# Mutations in an antibody Fv modelled against a RelE/ParE family toxin

The target was a type II toxin-antitoxin system RelE/ParE family toxin from Mobiluncus mulieris.

Target sequence: MSWEIIFSDEVAAWYQGLDLKTMNKADAVLSLLAEKGNQLRMPHSKALGSGLYELRFDANRVSHRITYVFEPVAKVITLTAFRKQRQNERQEIERARRVQERYLRAREEGKRDD

Starting Fv, numbered sequentially along each chain: VH: EVQLVESGGGLVQPGGSLRLSCAASGFTLSSYDIHWVRQAPGKGLEWVARIEPRYGVRRYADSVKGRFTISADTSKNTAYLQMNSLRAEDTAVYYCAKSSGSMPSLGFGVWGQGTLVTVSS VL: DIQMTQSPSSLSASVGDRVTITCRASQDLSAVGINLLAWYQQKPGKAPKLLIYWADRLQSGVPSRFSGSGSGTDFTLTISSLQPEDFATYYCQQLADGPWTFGQGTKVEIK

Here is the predicted structure of the unmutated complex.
Amino acid sequence: MSWEIIFSDEVAAWYQGLDLKTMNKADAVLSLLAEKGNQLRMPHSKALGSGLYELRFDANRVSHRITYVFEPVAKVITLTAFRKQRQNERQEIERARRVQERYLRAREEGKRDD
Amino acid sequence: EVQLVESGGGLVQPGGSLRLSCAASGFTLSSYDIHWVRQAPGKGLEWVARIEPRYGVRRYADSVKGRFTISADTSKNTAYLQMNSLRAEDTAVYYCAKSSGSMPSLGFGVWGQGTLVTVSS
Amino acid sequence: DIQMTQSPSSLSASVGDRVTITCRASQDLSAVGINLLAWYQQKPGKAPKLLIYWADRLQSGVPSRFSGSGSGTDFTLTISSLQPEDFATYYCQQLADGPWTFGQGTKVEIK
């Protein structure tokens, strides 16, 4: 079963700006996520709690992280992209949770307006 | 049923132009990478170009860079290859192909039947 | 660019034979724990058909007599018991670094 990967505006802009070597590795890990879905585990995916996940890969000596959530039916919604640095991970995860909350709220408001 | 259908091939003189179309049905084109792959008569396969329509990512083989432009019209569910400054070595059957998943590394799971481009005086 | 070299360029075999085709890459095709290599079958006058992705994953609808193996730079497509419908040319393709290059092809003739 193949999962659909949907890029947020942030992740799309990040993706468009990648050099070719980094983009090839991003494509590989995203393809692995599309194939495995919620079965993808470390070292490529880490559960962050509360339905938030972190996709992980290294390219050109940079550690990349893409945060995402799952949606019915077989969808992955990406939220943020960041480069892991020694001390920035907690702040980036907190930012990703704020983006997650905004995403979830906007989805629920769209249902009500129907 | 998922399908790709190419059109727009034909005979053209060197230096001329052609625009190929790749019409998609059975899936939303903007959710997948679309590629052009060509095959010269009696020869092997050569990757030509890639578009990811949702995010505007475009990539080209060095042999066509600056001469060919890949594009998509998501409202018509169709991708295009504009070929300019054509040369005899561009003579080939041109296939469009769809990645097997929403990202490209799973290989090309759906192919059209191809359209022949002949560049000859 | 990553160069892809197939061997042999052609072969003849009988129905029921085990056939192996090899593909060698000029650079390592692994990324994130997977080998980014695909195999295709092309019959005369038709478009290629995907057989194997990630070096050893069988595409849906492909008969189980087809299998892929290998890692890094050296890969093998195996047909365990050749059938008359397997007359075709077979191509490998790397998906590790654009441009996504193909091998030159291996023509399989049934005798």

All structures and binding changes described here were computed, and none was measured experimentally.

Trial 1. Heavy-chain S102G and S105Y replaced two CDR-H3 serines: Ser102 had hydrogen-bonded to the backbone of target Ile5, and Ser105 to target Ser31. The variant was predicted to bind worse than the starting design, which remained the current lead. No reliable binding mode emerged. Lost hydrogen bonds or crowding by tyrosine could be responsible, but the mutations' effects could not be separated.

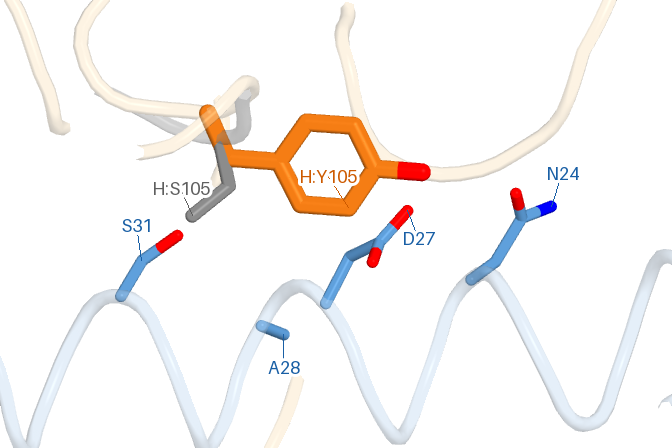
Heavy-chain S105Y near target Asp27, Ala28 and Ser31, with the old side chain in gray, the new one in orange and target residues in blue. The close-ups each come from a single predicted structure, whose polar contacts are dashed; some don't hold up in repeat predictions, and the text doesn't count them.

Trial 2. Heavy-chain S102Y alone replaced the serine bonded to the target Ile5 backbone. Predicted affinity increased, and the variant became the current lead. Tyr102 lay against target Trp3 and Glu4, while target Glu35 lost its salt bridge to light-chain Arg57 and met heavy-chain Leu106. The broad ring probably buried enough surface to outweigh the lost polar contacts.

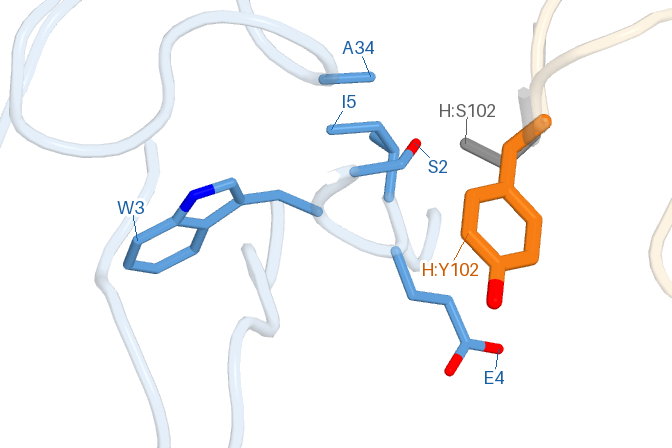
Heavy-chain S102Y beside target Trp3, Glu4 and Ile5.

Trial 3. Heavy-chain Y102P removed the ring resting on target Trp3 and Glu4. This design was predicted to bind worse and was dropped. Proline only grazed target Ser2, Trp3 and Ala34, and heavy-chain Leu106 left target Glu35. Proline was probably too compact to cover this patch and may also have constrained the loop.

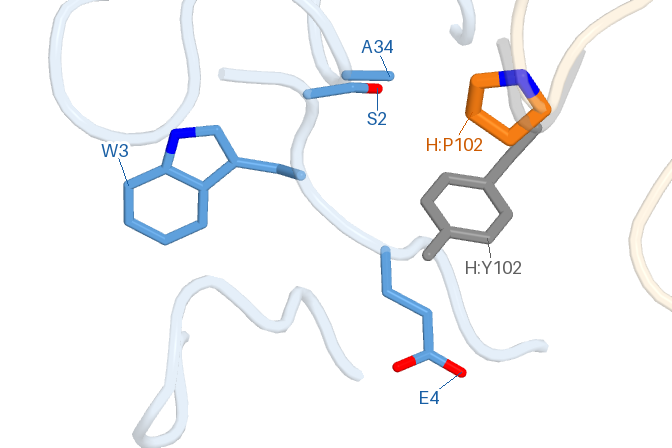
Heavy-chain Y102P near target Ser2, Trp3 and Glu4.

Trial 4. Heavy-chain Y55M changed a CDR-H2 tyrosine that contacted target Phe7 and Ala12 and hydrogen-bonded to the Phe7 backbone. The variant was predicted to bind better and became the current lead. Methionine gave up that bond, kept a backbone hydrogen bond to target Gln16 and additionally reached target Tyr15; heavy-chain Arg54 settled against target Phe7. A flexible side chain may have fitted this hydrophobic patch more closely in this background.

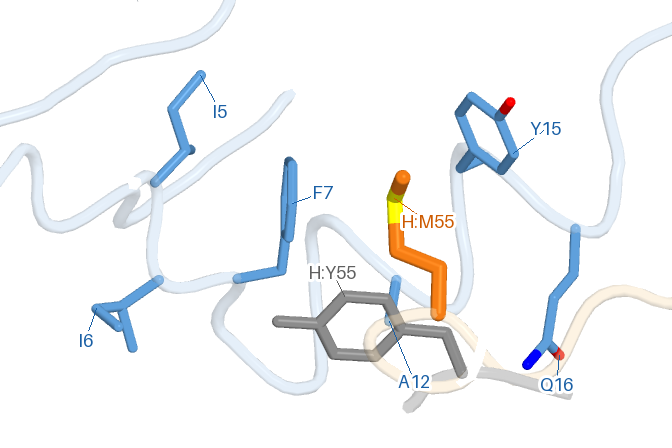
Heavy-chain Y55M among target Phe7, Ala12, Tyr15 and Gln16.

Trial 5. Heavy-chain Y102L was paired with light-chain A96S in CDR-L3. The tyrosine had covered target Ser2, Trp3 and Glu4, and the alanine backbone had bonded to target Asn24. Predicted affinity decreased, and neither mutation was kept. Ser96 preserved its backbone bond, although target Asn24 switched another hydrogen bond from light-chain Asp97 to Trp100. Leu102 merely brushed target Ile5, making the missing ring a likely, though unisolated, cause.

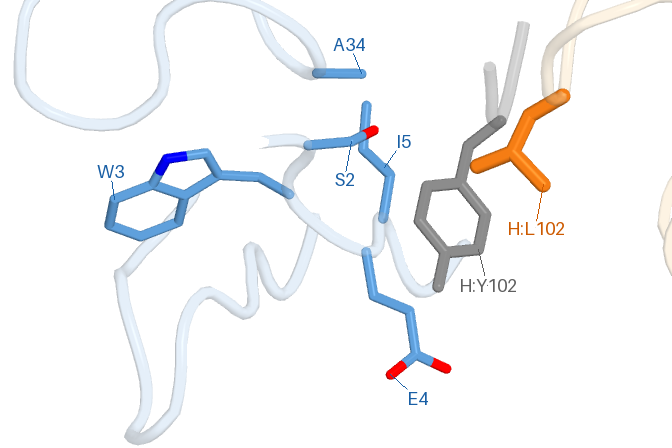
Heavy-chain Y102L near target Trp3, Glu4 and Ile5.

Trial 6. Heavy-chain M55L and light-chain D97N altered the methionine against target Phe7, Ala12 and Tyr15 and the aspartate bonded to target Asn24. Predicted affinity was essentially unchanged, so the current lead stood. Both replacements retained those contacts, though heavy-chain Val57 lost touch with target Gln16 and Met23. The pair was probably tolerated because it conserved hydrophobicity at one site and hydrogen bonding at the other.

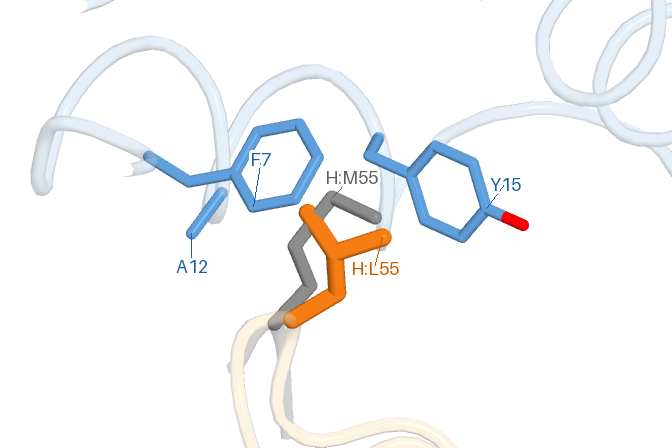
Heavy-chain M55L against target Phe7, Ala12 and Tyr15.

Trial 7. Heavy-chain G101W enlarged a CDR-H3 glycine that had only skimmed target Ser2 and Glu35. The variant was predicted to bind far worse and was discarded. Tryptophan reached target Ser2, but heavy-chain Tyr102 lost target Trp3, and heavy-chain Met103 lost target Ile5 and Ser31. The bulky indole probably displaced its neighbours in the loop.

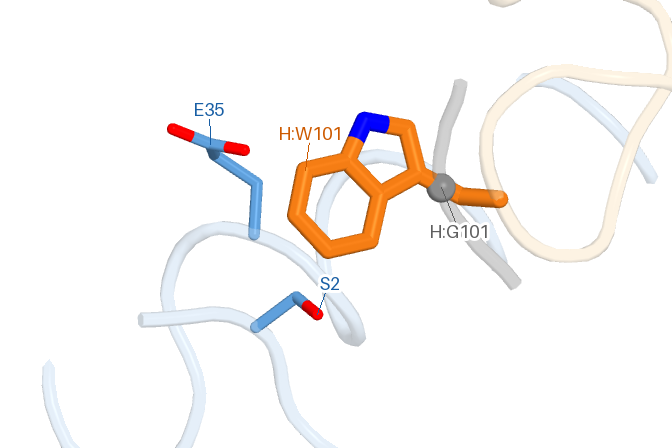
Heavy-chain G101W near target Ser2 and Glu35.

Trial 8. Heavy-chain R54L and M103L replaced the CDR-H2 arginine lying on target Phe7 and the CDR-H3 methionine nestled among target Ile5, Phe7, Leu30 and Ser31. Predicted affinity fell sharply, and the pair was rejected. Leu54 made no persistent contact, Leu103 met only target Asp27 and Leu30, and heavy-chain Tyr102 and Leu106 also lost contacts. The shorter, branched leucines apparently could not reach target Phe7, though either mutation might have dominated.

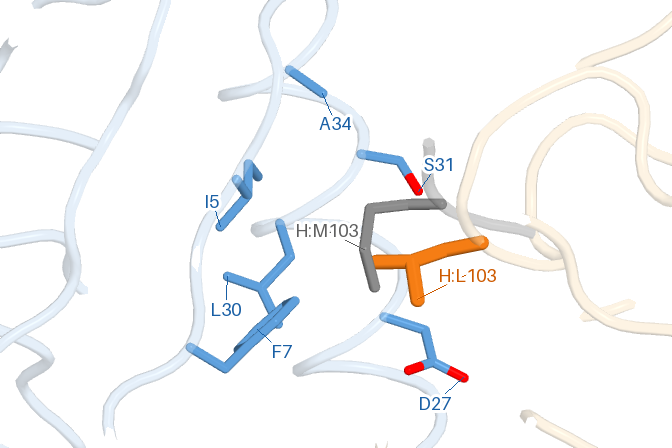
Heavy-chain M103L among target Ile5, Phe7, Asp27 and Leu30.

Trial 9. Heavy-chain D33F replaced a CDR-H1 aspartate without lasting target contact, and heavy-chain R59L a CDR-H2 arginine against target Leu20 and Met23. The design was predicted to bind better, and both mutations entered the current lead. Phe33 lightly touched target Tyr15, and Leu59 retained target Leu20. Heavy-chain Arg54 traded target Phe7 for a salt bridge with Glu4, and heavy-chain Ser105 gained bonds to the backbone of target Asp27 and Ala28. Removing charges beside a nonpolar surface may have helped, but neither mutation was isolated.

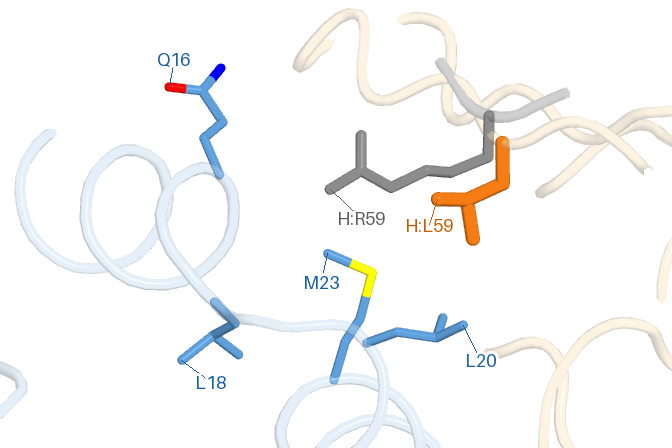
Heavy-chain R59L beside target Leu20 and Met23.

Trial 10. Heavy-chain M55Y restored tyrosine where methionine touched target Phe7, Ala12, Tyr15 and Gln16. The variant was predicted to bind about equally well, and Met55 was retained. Tyrosine recovered the bond to the target Phe7 backbone but no longer rested on Tyr15. These effects may have balanced, suggesting that methionine's earlier advantage depended on the surrounding residues.

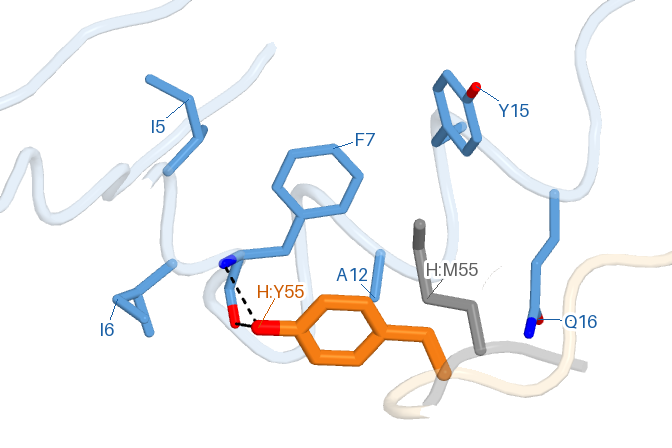
Heavy-chain M55Y among target Phe7, Ala12, Tyr15 and Gln16.

Trial 11. Light-chain W54V removed a CDR-L2 tryptophan spanning target Ser31, Leu32 and Glu35. Predicted affinity decreased, and the tryptophan stayed. Valine had no stable contact, and light-chain Leu36 lost target Ala28. The salt bridge from light-chain Arg57 to target Glu35 returned, but apparently could not compensate for uncovering this stretch of helix.

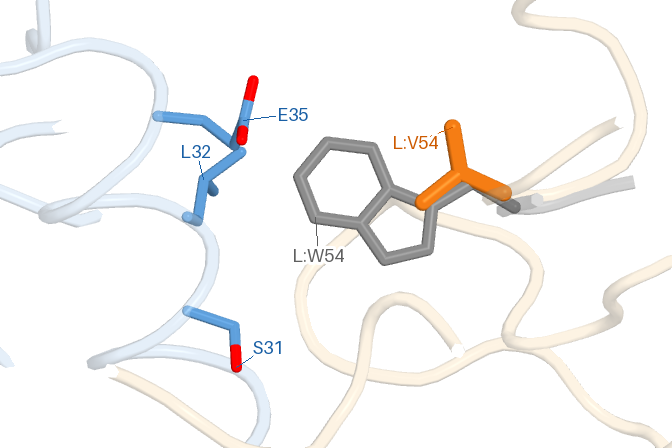
Light-chain W54V facing target Ser31, Leu32 and Glu35.

Trial 12. Heavy-chain G101W was tried again, now in a background where the glycine only brushed target Glu35. It was predicted to bind far worse and was set aside. This time no dependable binding mode was found, reinforcing the inference that the loop had no room for tryptophan here.

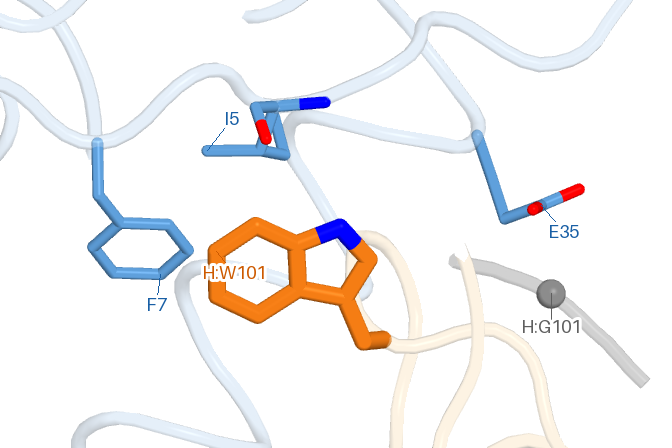
Heavy-chain G101W near target Ile5, Phe7 and Glu35, with the variant superposed on the earlier design's pose.

Trial 13. Heavy-chain M103E introduced a charge where methionine contacted target Ile5, Phe7, Leu30 and Ser31. The variant was predicted to bind worse and was not retained. Glutamate kept these contacts except Phe7. Heavy-chain Met55 also lost target Phe7 and Tyr15, and heavy-chain Arg54 shifted from target Glu4 to Ile5 and Phe7. Burying a carboxylate among hydrophobic side chains was probably costly.

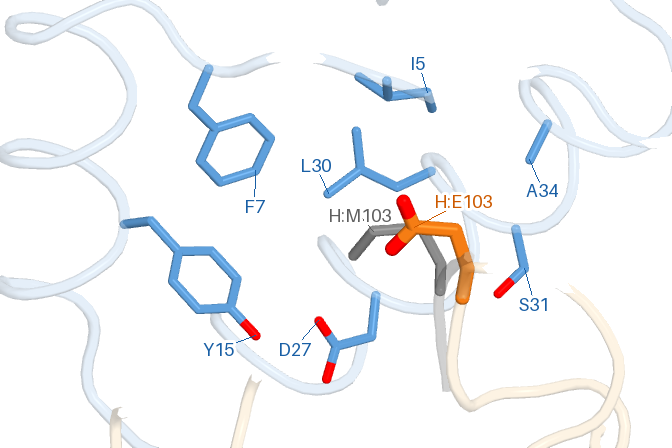
Heavy-chain M103E among target Ile5, Phe7, Leu30 and Ser31.

Trial 14. Heavy-chain P104F replaced the CDR-H3 proline resting on target Asp27. Predicted affinity declined, leaving the current lead in place. The Fv bound in a different orientation, with Phe104 against target Leu20 and Met23 and its backbone bonded to target Tyr15. Proline may have shaped the loop for a space too tight for phenylalanine.

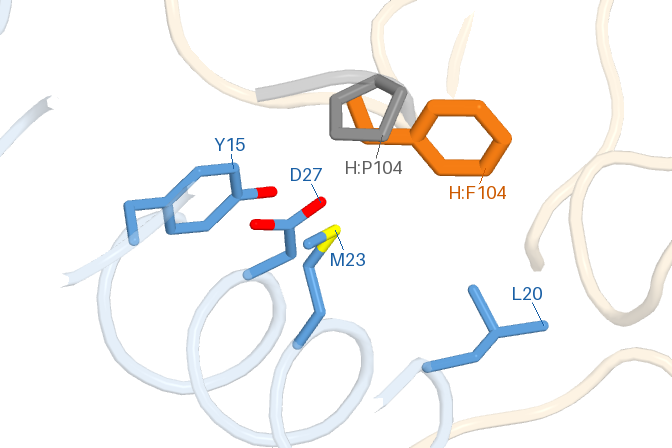
Heavy-chain P104F near target Tyr15, Leu20, Met23 and Asp27, with the old binder superposed on the new pose.

Trial 15. Heavy-chain L59R and L106M replaced leucines touching target Leu20 and Glu35, respectively. The pair was predicted to bind far worse and was not carried forward. Both contacts persisted, and light-chain Arg57 regained its salt bridge with target Glu35 while approaching the like-charged target Lys36. These modest changes did not explain so large a loss.

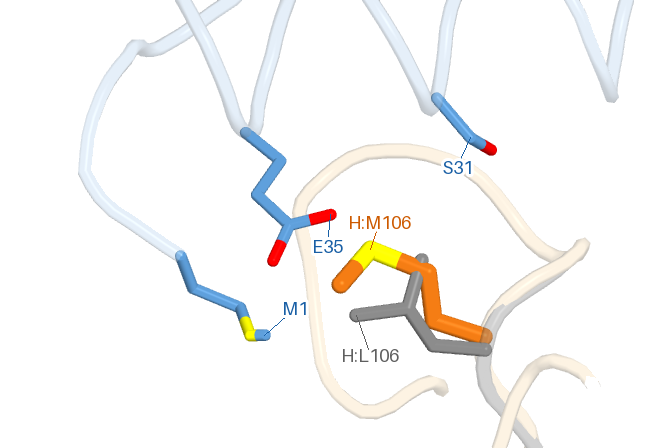
Heavy-chain L106M near target Ser31 and Glu35.

Trial 16. Light-chain W54S removed the tryptophan on target Ser31, Leu32 and Glu35, while light-chain G98F enlarged a CDR-L3 glycine that grazed target Leu20 and Asn24. Predicted affinity remained about the same, and the current lead was kept. Ser54 made no sustained contact, whereas Phe98 lay against target Leu20 and Asn24, and light-chain Tyr53 bonded to target Glu35. Given trial 11, the new contacts may have offset the missing tryptophan, although G98F was never tested alone.

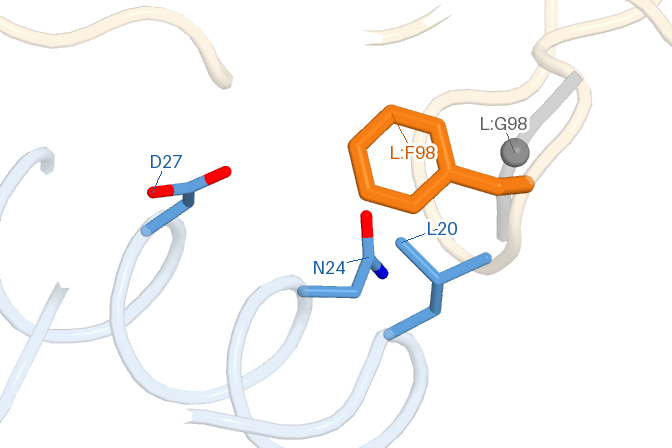
Light-chain G98F beside target Leu20 and Asn24.

The best design came from trial 9 and carried heavy-chain D33F, Y55M, R59L and S102Y. It was predicted to bind far better than the starting Fv, with a confidently modelled interface.

Final Fv: VH: EVQLVESGGGLVQPGGSLRLSCAASGFTLSSYFIHWVRQAPGKGLEWVARIEPRMGVRLYADSVKGRFTISADTSKNTAYLQMNSLRAEDTAVYYCAKSSGYMPSLGFGVWGQGTLVTVSS VL: DIQMTQSPSSLSASVGDRVTITCRASQDLSAVGINLLAWYQQKPGKAPKLLIYWADRLQSGVPSRFSGSGSGTDFTLTISSLQPEDFATYYCQQLADGPWTFGQGTKVEIK

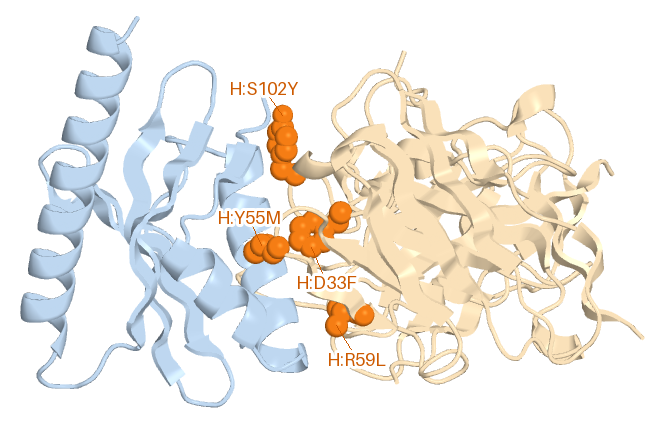
The final complex, with the target in pale blue, the binder in pale orange and side chains that differ from the start as orange spheres.

The predictions favored an interface centred on heavy-chain CDR-H3: an aromatic ring at 102 over target Ser2 to Glu4, a long, uncharged side chain at 103 among target Ile5, Phe7, Leu30 and Ser31, and proline at 104 against target Asp27. Heavy-chain Ser105 supplied hydrogen bonds along the same helix. The target patch of Phe7, Ala12 and Tyr15 accepted methionine, tyrosine or, in a paired change, leucine at heavy-chain 55, and nonpolar residues were jointly favored at heavy-chain 33 and 59. Heavy-chain Arg50, never varied, and Arg54 formed salt bridges with target Asp27 and Glu4, respectively. Light-chain Trp54 covered target Ser31, Leu32 and Glu35, and light-chain 97 offered a hydrogen bond to target Asn24.

The predictions disfavored great bulk at heavy-chain 101 or 104, loss of the ring at heavy-chain 102, negative charge at heavy-chain 103, the combinations of heavy-chain R54L with M103L and L59R with L106M, and shrinking light-chain Trp54 without compensating contacts elsewhere.